Substitutions in a minibinder against acetolactate synthase

The target is acetolactate synthase from a Xanthomonadales bacterium, possibly a single domain of it.

Target sequence: MYHSLDIRLSASEGAVIRTLGLIERRGFSLGKCSISEAGSNGRSMQLTVASSRSGDLLKRQLQRLHDVHSVELKPAVSIQKSPGIRPINRRT

Starting binder sequence: QSVFKLIADAMSAVSPEGVKSRRDLREKLEEVISSFENYIPELSKLSSDDRRIFYFFFRVFKDMLRIANQ

Modelled complex:
């Protein structure tokens, strides 16, 4: 339900707003959000989003934006030592 | 204070893990909105980009409060 994203944005004006607009338009609710000051290397943005939609789908949509240099979707918790999940091993 | 610290603190304050009830959420949202209102005189010092970011989140919190009051 919650997804944590680390997003690196270009220094372009409007990059944050266009990125946040896409997230909102795709039906994800914003949670915690940290945005760095604009610098010569662009901005970093760390945020959590809530939705029934796939975090991987959101990541792919964000990666297509001109403003977005990289997106990392942080793992949920579930890999650690869960007994119920079958094939959670080393796959791509 | 930085506008991005204001935003980060506000989003943390209204996150589900810190909110105990609908009344608590409403109270936190009112406080957050007041903090944003108190920041308005500082907006002239910000870039156009940062002002747009401020208003994006201001709208988000106002919408959340409107829903919380229903």
């Amino acid at each position: 339900m919650y997804h944590s994203l680390d997003i690196r944005l270009s220094a372009s004006e409007g990059a944050v707003i266009r990125t946040l607009g896409l997230i909102e338009r795709r039906g994800f609710s914003l949670g915690k959000c940290s945005i760095s000051e604009a610098g010569s290397n662009g901005r970093s943005m760390q945020l959590t989003v809530a939705s029934s939609r796939s975090g991987d789908l959101l990541k792919r949509q964000l990666q297509r934006l001109h403003d977005v240099h990289s997106v990392e979707l942080k793992p949920a918790v579930s890999i650690q030592k869960s007994p119920g999940i079958r094939p959670i091993n080393r796959r791509t | 204070q930085s506008v991005f610290k204001l935003i980060a603190d506000a989003m943390s304050a209204v996150s589900p893990e810190g909110v105990k009830s609908r009344r608590d959420l409403r109270e936190k949202l009112e406080e957050v909105i007041s903090s944003f209102e108190n920041y308005i005189p500082e907006l002239s010092k910000l870039s156009s980009d940062d002002r747009r970011i401020f208003y994006f989140f201001f709208r988000v919190f106002k919408d959340m409060l409107r829903i919380a009051n229903q």

All structures and binding effects described here, however plausible, are computed and not measured.

Q: In the starting binder, Ser2 hydrogen-bonds to target Glu37, Phe4 rests on target Ile35 and Glu37, and Ile53 lies against target Val16 and Ile17. What follows from Ser2 to Asn, Phe4 to Ile and Ile53 to Leu?

A: Predicted binding is greatly reduced, and no reliable bound arrangement emerges. Side-chain shape may matter in these nonpolar patches, but no one substitution can be blamed.

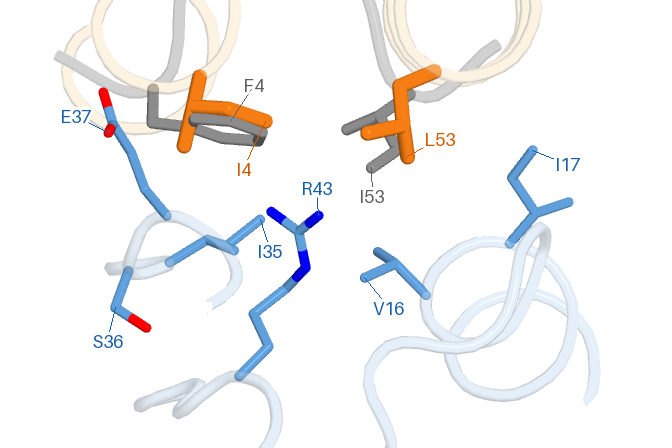
Ile53 to Leu and Phe4 to Ile near target Val16, Ile17, Ile35 and Glu37, with old side chains gray, new ones orange and target residues blue. The close-ups each come from a single predicted structure, whose polar contacts are dashed; only those that persist from model to model count as bonds in the text.

Q: Binder Ser15 and Pro16 graze target Lys32 and Tyr2, respectively. How do Ser15 to Ile and Pro16 to Gln fare alongside Phe4 to Trp, at target Ile35 and Glu37?

A: The predicted effect is strongly negative. Trp4 keeps both neighbors and adds target Arg43, Ile15 meets target Gly31, and Gln16 has no steady partner. These contacts do not explain the loss.

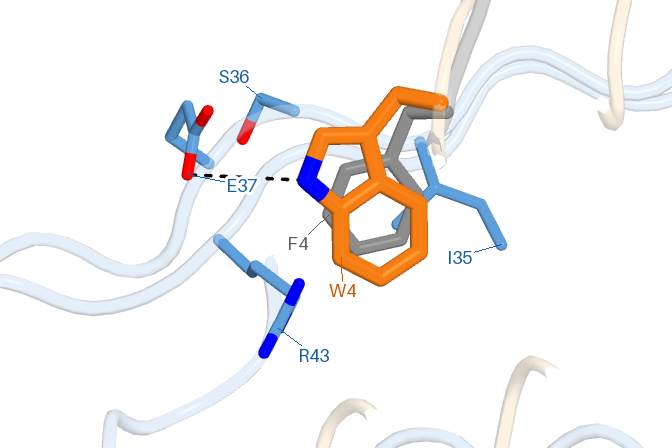
Phe4 to Trp near target Ile35, Glu37 and Arg43, with the old binder laid onto the new pose.

Q: Ala8, in the binder's first helix, brushes target Cys33. What does Ala8 to Ser do?

A: Predicted binding is essentially unchanged. Serine makes the same faint contact, so either small residue seems to fit. The starting binder remains the working design.

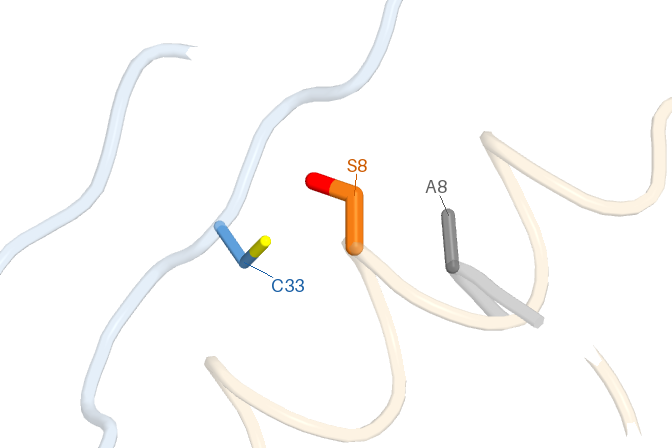
Ala8 to Ser beside target Cys33.

Q: Binder Asp50 forms a salt bridge with target Arg43 but sits near the like charge of target Glu37. Binder Ser48 and Val60 skim target Glu13 and Glu24, respectively. What comes of Ser48 to Asn, Asp50 to Tyr and Val60 to Asn?

A: The predicted effect is about neutral, and none is kept. Tyr50 packs against and hydrogen-bonds to both Glu37 and Arg43, Asn48 loses contact, and Asn60 meets target Asn89. Binder Asp49 also loses its bridge to Arg43, so gains and losses may cancel.

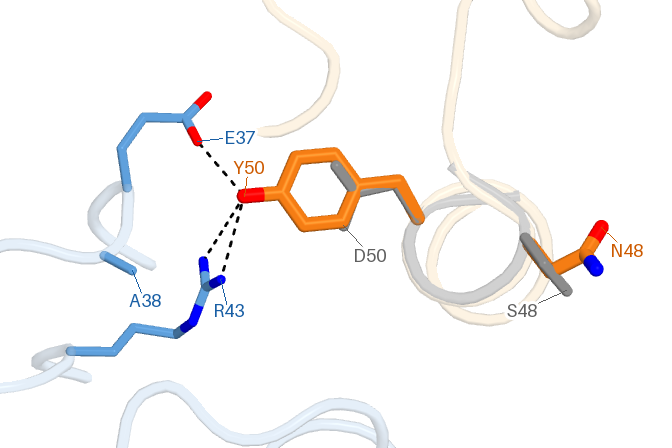
Asp50 to Tyr and Ser48 to Asn with target Glu37 and Arg43, the old binder laid onto the new pose.

Q: Binder Phe4 covers target Ile35 and Glu37. What happens with Phe4 to Leu alone?

A: This substitution is predicted to stabilize the complex, and it enters the working design. Leucine keeps both contacts and adds target Ser36. Its flexible, nonpolar side chain may settle better on the end of this strand.

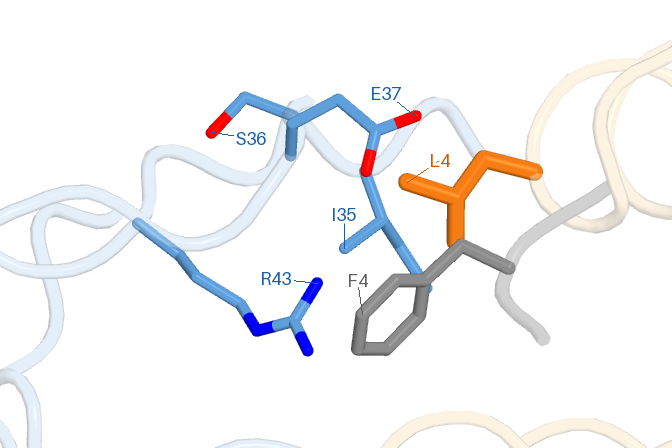
Phe4 to Leu against target Ile35, Ser36 and Glu37.

Q: Binder Asp50 lies between an attractive target Arg43 and a repulsive target Glu37. What is the effect of Asp50 to Gly?

A: Predicted binding is sharply reduced. The binder shifts, and the Gly50 backbone hydrogen-bonds to target Glu13. Since tyrosine was tolerated in a combined variant, the likely need is a side chain that engages Arg43, charged or not. Glycine may also loosen the helix.

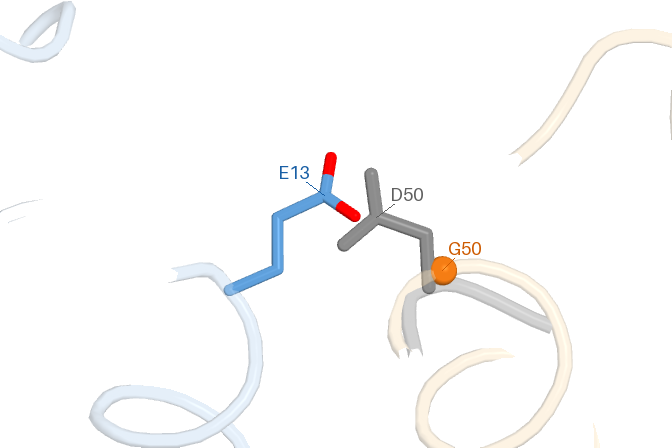
Asp50 to Gly with target Glu13, the old binder laid onto the new pose.

Q: Binder Met11 stretches across target Leu30, Gly31 and Lys32. How does Met11 to Asp fare?

A: It is predicted to destabilize the complex severely. Asp11 touches Lys32 and hydrogen-bonds to the backbone of target Cys33, but leaves Leu30 and Gly31, and the binder moves. A short, charged group probably cannot replace methionine's nonpolar cover.

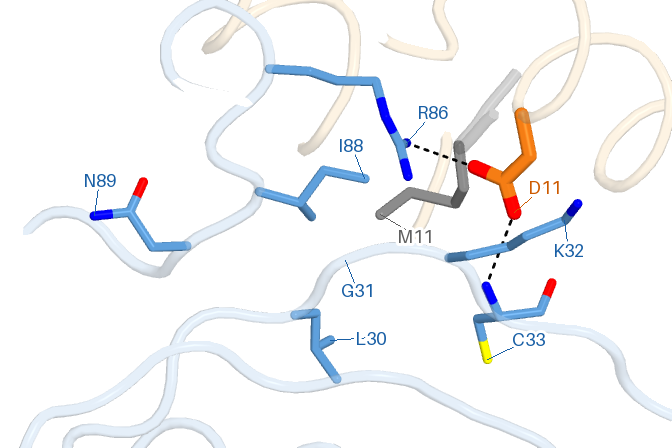
Met11 to Asp beside target Leu30, Gly31, Lys32 and Cys33.

Q: In the working design, Leu4 contacts target Ile35, Ser36 and Glu37, Ser12 grazes target Lys32, and Arg52 pairs with target Glu13. What about Leu4 to Ala, Ser12 to Thr and Arg52 to Gly?

A: The predicted effect is heavily negative. Ala4 scarcely reaches Ile35, Thr12 stays marginal, and Gly52 only brushes target Ile17. Binder Phe56 also loses target Glu24. Lost packing and a more flexible helix could both contribute.

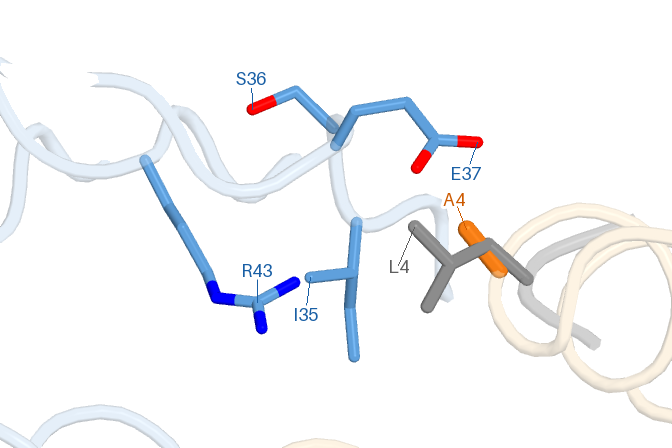
Leu4 to Ala near target Ile35, Ser36 and Glu37.

Q: Binder Ser12 makes only glancing contact with target Lys32. What does Ser12 to Asp bring?

A: Predicted binding stays about the same, and serine is retained. Asp12 forms no salt bridge with the lysine. The bridge from binder Arg52 to target Glu13 disappears, suggesting that it is dispensable.

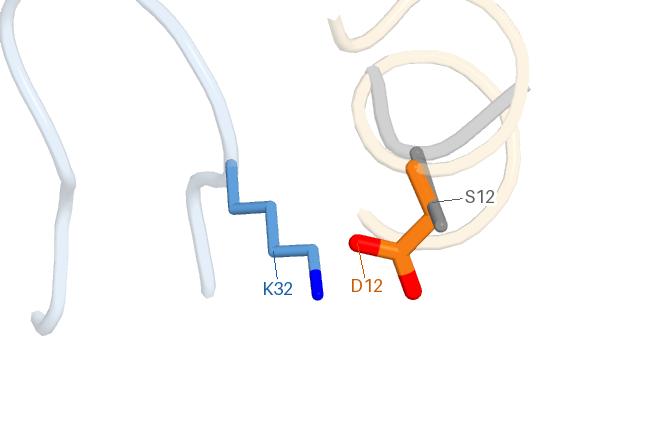
Ser12 to Asp near target Lys32.

Q: Phe57, on the binder's third helix, lies against target Leu20 and Ile35. What follows from Phe57 to Ser?

A: Predicted binding is drastically reduced, with no dependable placement of the binder. The ring spans nonpolar residues from a target helix and strand, a space that a small polar side chain probably cannot fill.

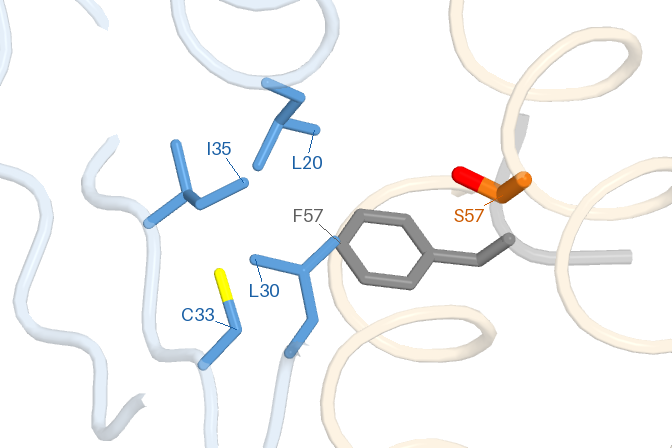
Phe57 to Ser near target Leu20, Cys33 and Ile35.

Q: Glu17, in a binder loop, only lightly touches target Lys32 in the working design. How does Glu17 to Asp compare?

A: The predicted effect is negligible, so glutamate stays. Asp17 does form a salt bridge with Lys32, but such pairs may add little when water competes for both charges.

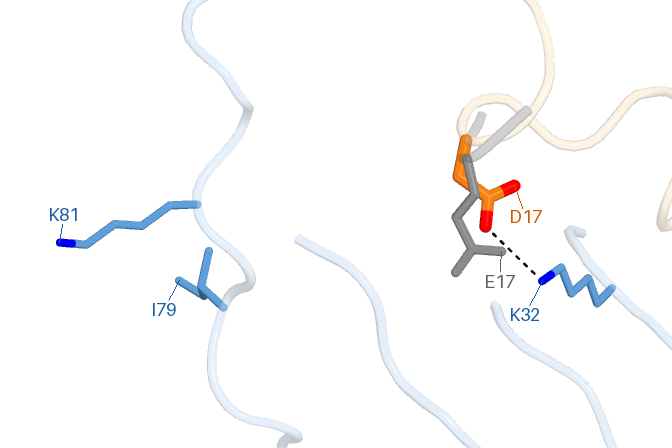
Glu17 to Asp with target Lys32.

Q: Binder Pro16 rests on target Tyr2, Arg52 bridges to target Glu13, and Phe57 covers target Leu20 and Ile35. What results from Pro16 to Lys, Arg52 to Lys and Phe57 to Val?

A: The variant is predicted to destabilize the complex greatly. Lys16 hydrogen-bonds to target Ser29, and Lys52 keeps the bridge while touching target Ile17. Val57 has no steady contact, and binder Phe56 loses target Glu24 and Leu30. Weakened aromatic packing is a likely cause, given the serine result at 57.

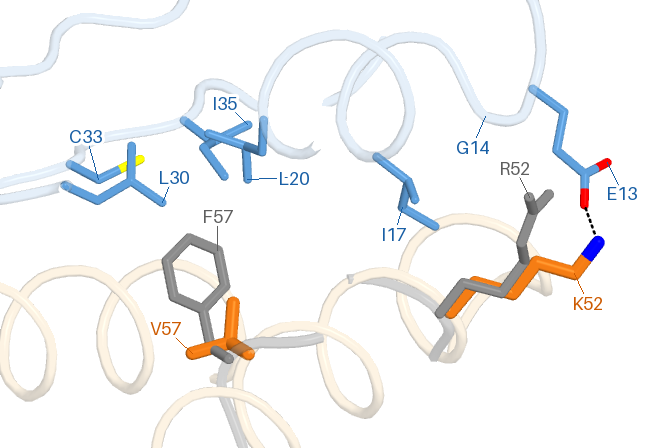
Arg52 to Lys and Phe57 to Val with target Glu13, Ile17, Leu20 and Ile35.

Q: Binder Ser48 hydrogen-bonds to target Glu13 in the working design, while binder Phe61 and Met64 have no steady target contact. What do Ser48 to Gly, Phe61 to Leu and Met64 to Lys do?

A: Predicted binding is improved, and all three join the working design. Gly48 just grazes Glu13, Leu61 still lacks a partner, and Lys64 hydrogen-bonds to the backbone of target Leu30. That bond may help anchor the helix, though its contribution is not isolated.

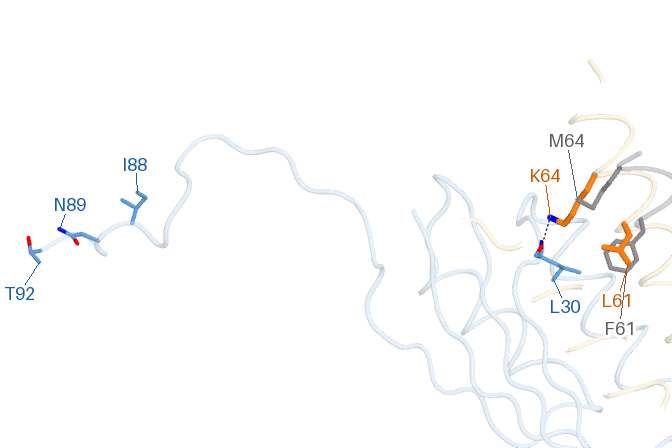
Met64 to Lys and Phe61 to Leu near target Leu30, Ile88 and Asn89.

Q: Binder Phe56 sits among target Ile17, Leu20, Glu24 and Leu30. What is the effect of Phe56 to Gln?

A: The predicted effect is strongly negative, and no trustworthy complex is found. A polar amide is presumably a poor replacement for a broad ring on this mostly hydrophobic surface.

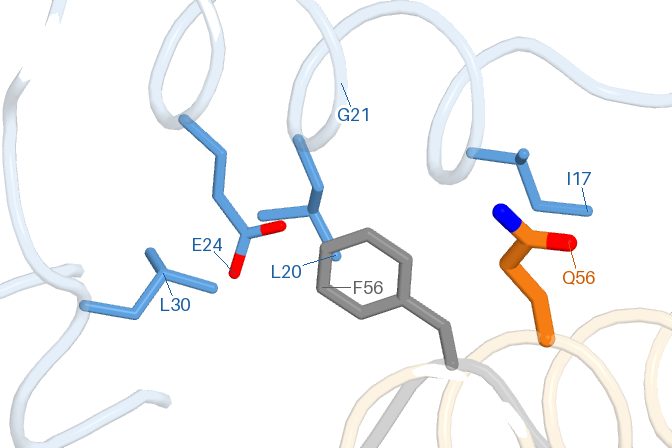
Phe56 to Gln near target Ile17, Leu20, Glu24 and Leu30.

Q: Binder Phe56 occupies that same patch, Pro16 touches target Tyr2, and Arg52 pairs with target Glu13. How do Pro16 to Gly, Arg52 to Ala and Phe56 to Arg fare?

A: Predicted binding is again greatly reduced, and the binder's position is uncertain. Losing the ring could suffice, even with Glu24 nearby as a possible partner for arginine, but the other substitutions may contribute.

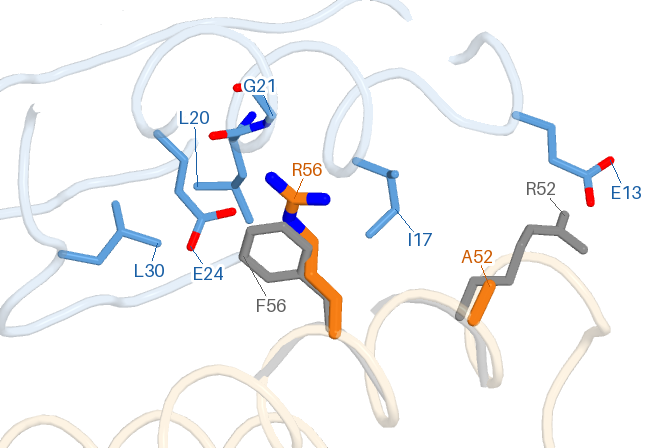
Phe56 to Arg and Arg52 to Ala near target Glu13, Ile17, Leu20 and Glu24, with the variant laid onto the earlier pose.

Q: Binder Leu4 now contacts target Ile35 and Glu37, Ser12 skims target Lys32, and Phe58 has no steady target partner. What comes of Leu4 to Phe, Ser12 to Asp and Phe58 to Lys?

A: Predicted binding is about unchanged, and the variant is not adopted. Phe4 keeps leucine's neighbors, Asp12 leans on Lys32, and Lys58 makes no lasting contact. The interface seems little disturbed.

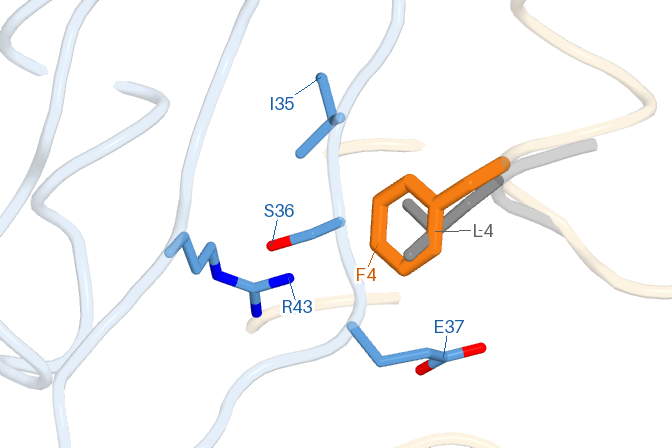
Leu4 to Phe beside target Ile35 and Glu37.

Q: Binder Met11 covers target Leu30 through Lys32, Ser12 brushes Lys32, and Phe56 contacts target Ile17, Leu20, Glu24 and Leu30. What happens with Met11 to Ser, Ser12 to Arg and Phe56 to Ser?

A: Together they are predicted to destabilize the complex severely. Ser11 keeps Lys32 and hydrogen-bonds to the target's Cys33 backbone, Arg12 stays peripheral, and Ser56 hardly reaches Ile17 and Leu20. The loss of two large hydrophobic side chains probably dominates.

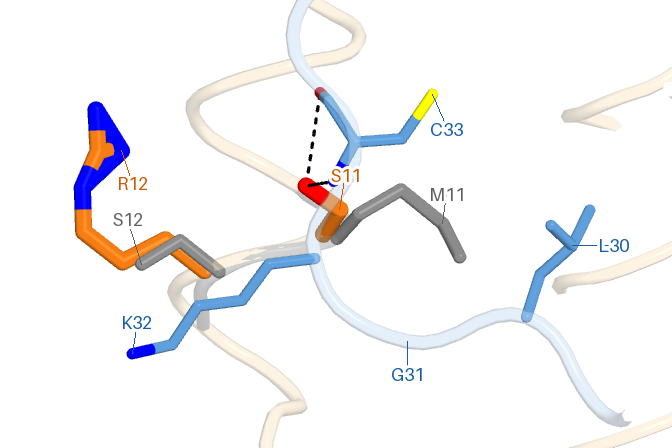
Met11 to Ser and Ser12 to Arg along target Leu30, Gly31, Lys32 and Cys33.

Q: Binder Leu4 rests on target Ile35 and Glu37. What does Leu4 to Phe do by itself?

A: The predicted effect is roughly neutral, and leucine stays. Both residues touch the same partners. Leucine's earlier advantage therefore seems to depend on context, perhaps on the target Ser36 contact that this working design lacks.

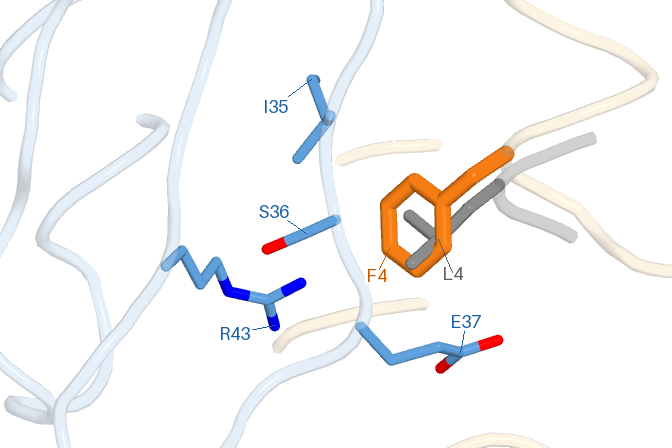
Leu4 to Phe near target Ile35, Ser36 and Glu37.

The best design overall carries Phe4 to Leu, Ser48 to Gly, Phe61 to Leu and Met64 to Lys. Its predicted binding is greatly improved over the start, and its interface is modelled with confidence.

Final binder sequence: QSVLKLIADAMSAVSPEGVKSRRDLREKLEEVISSFENYIPELSKLSGDDRRIFYFFFRVLKDKLRIANQ

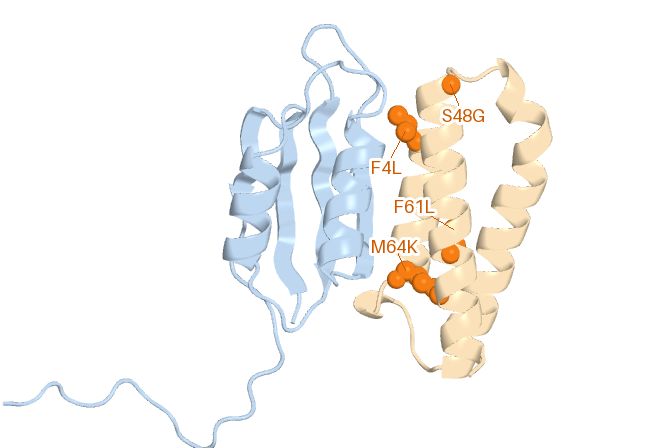
The whole final complex, with the target pale blue, the binder pale orange and side chains that differ from the start as orange spheres.

The predictions favor a large hydrophobic core: binder Phe56 on target Ile17, Leu20 and Leu30, Phe57 on target Leu20, Cys33 and Ile35, and Met11 along target Leu30 through Lys32. Leucine or phenylalanine suits binder position 4, over target Ile35. Binder Ile53 covers target Val16 and Ile17, though it is never varied alone.

Around this core, the predictions favor a side chain at binder position 50 that engages target Arg43, and the combination of Gly48, Leu61 and Lys64, whose lysine reaches the target's Leu30 backbone. Binder positions 8, 12 and 17 tolerate modest changes without predicted gain. The choices to avoid are glycine at 50 and small or polar residues at 11, 56 and 57, where new hydrogen bonds do not appear to repay lost packing.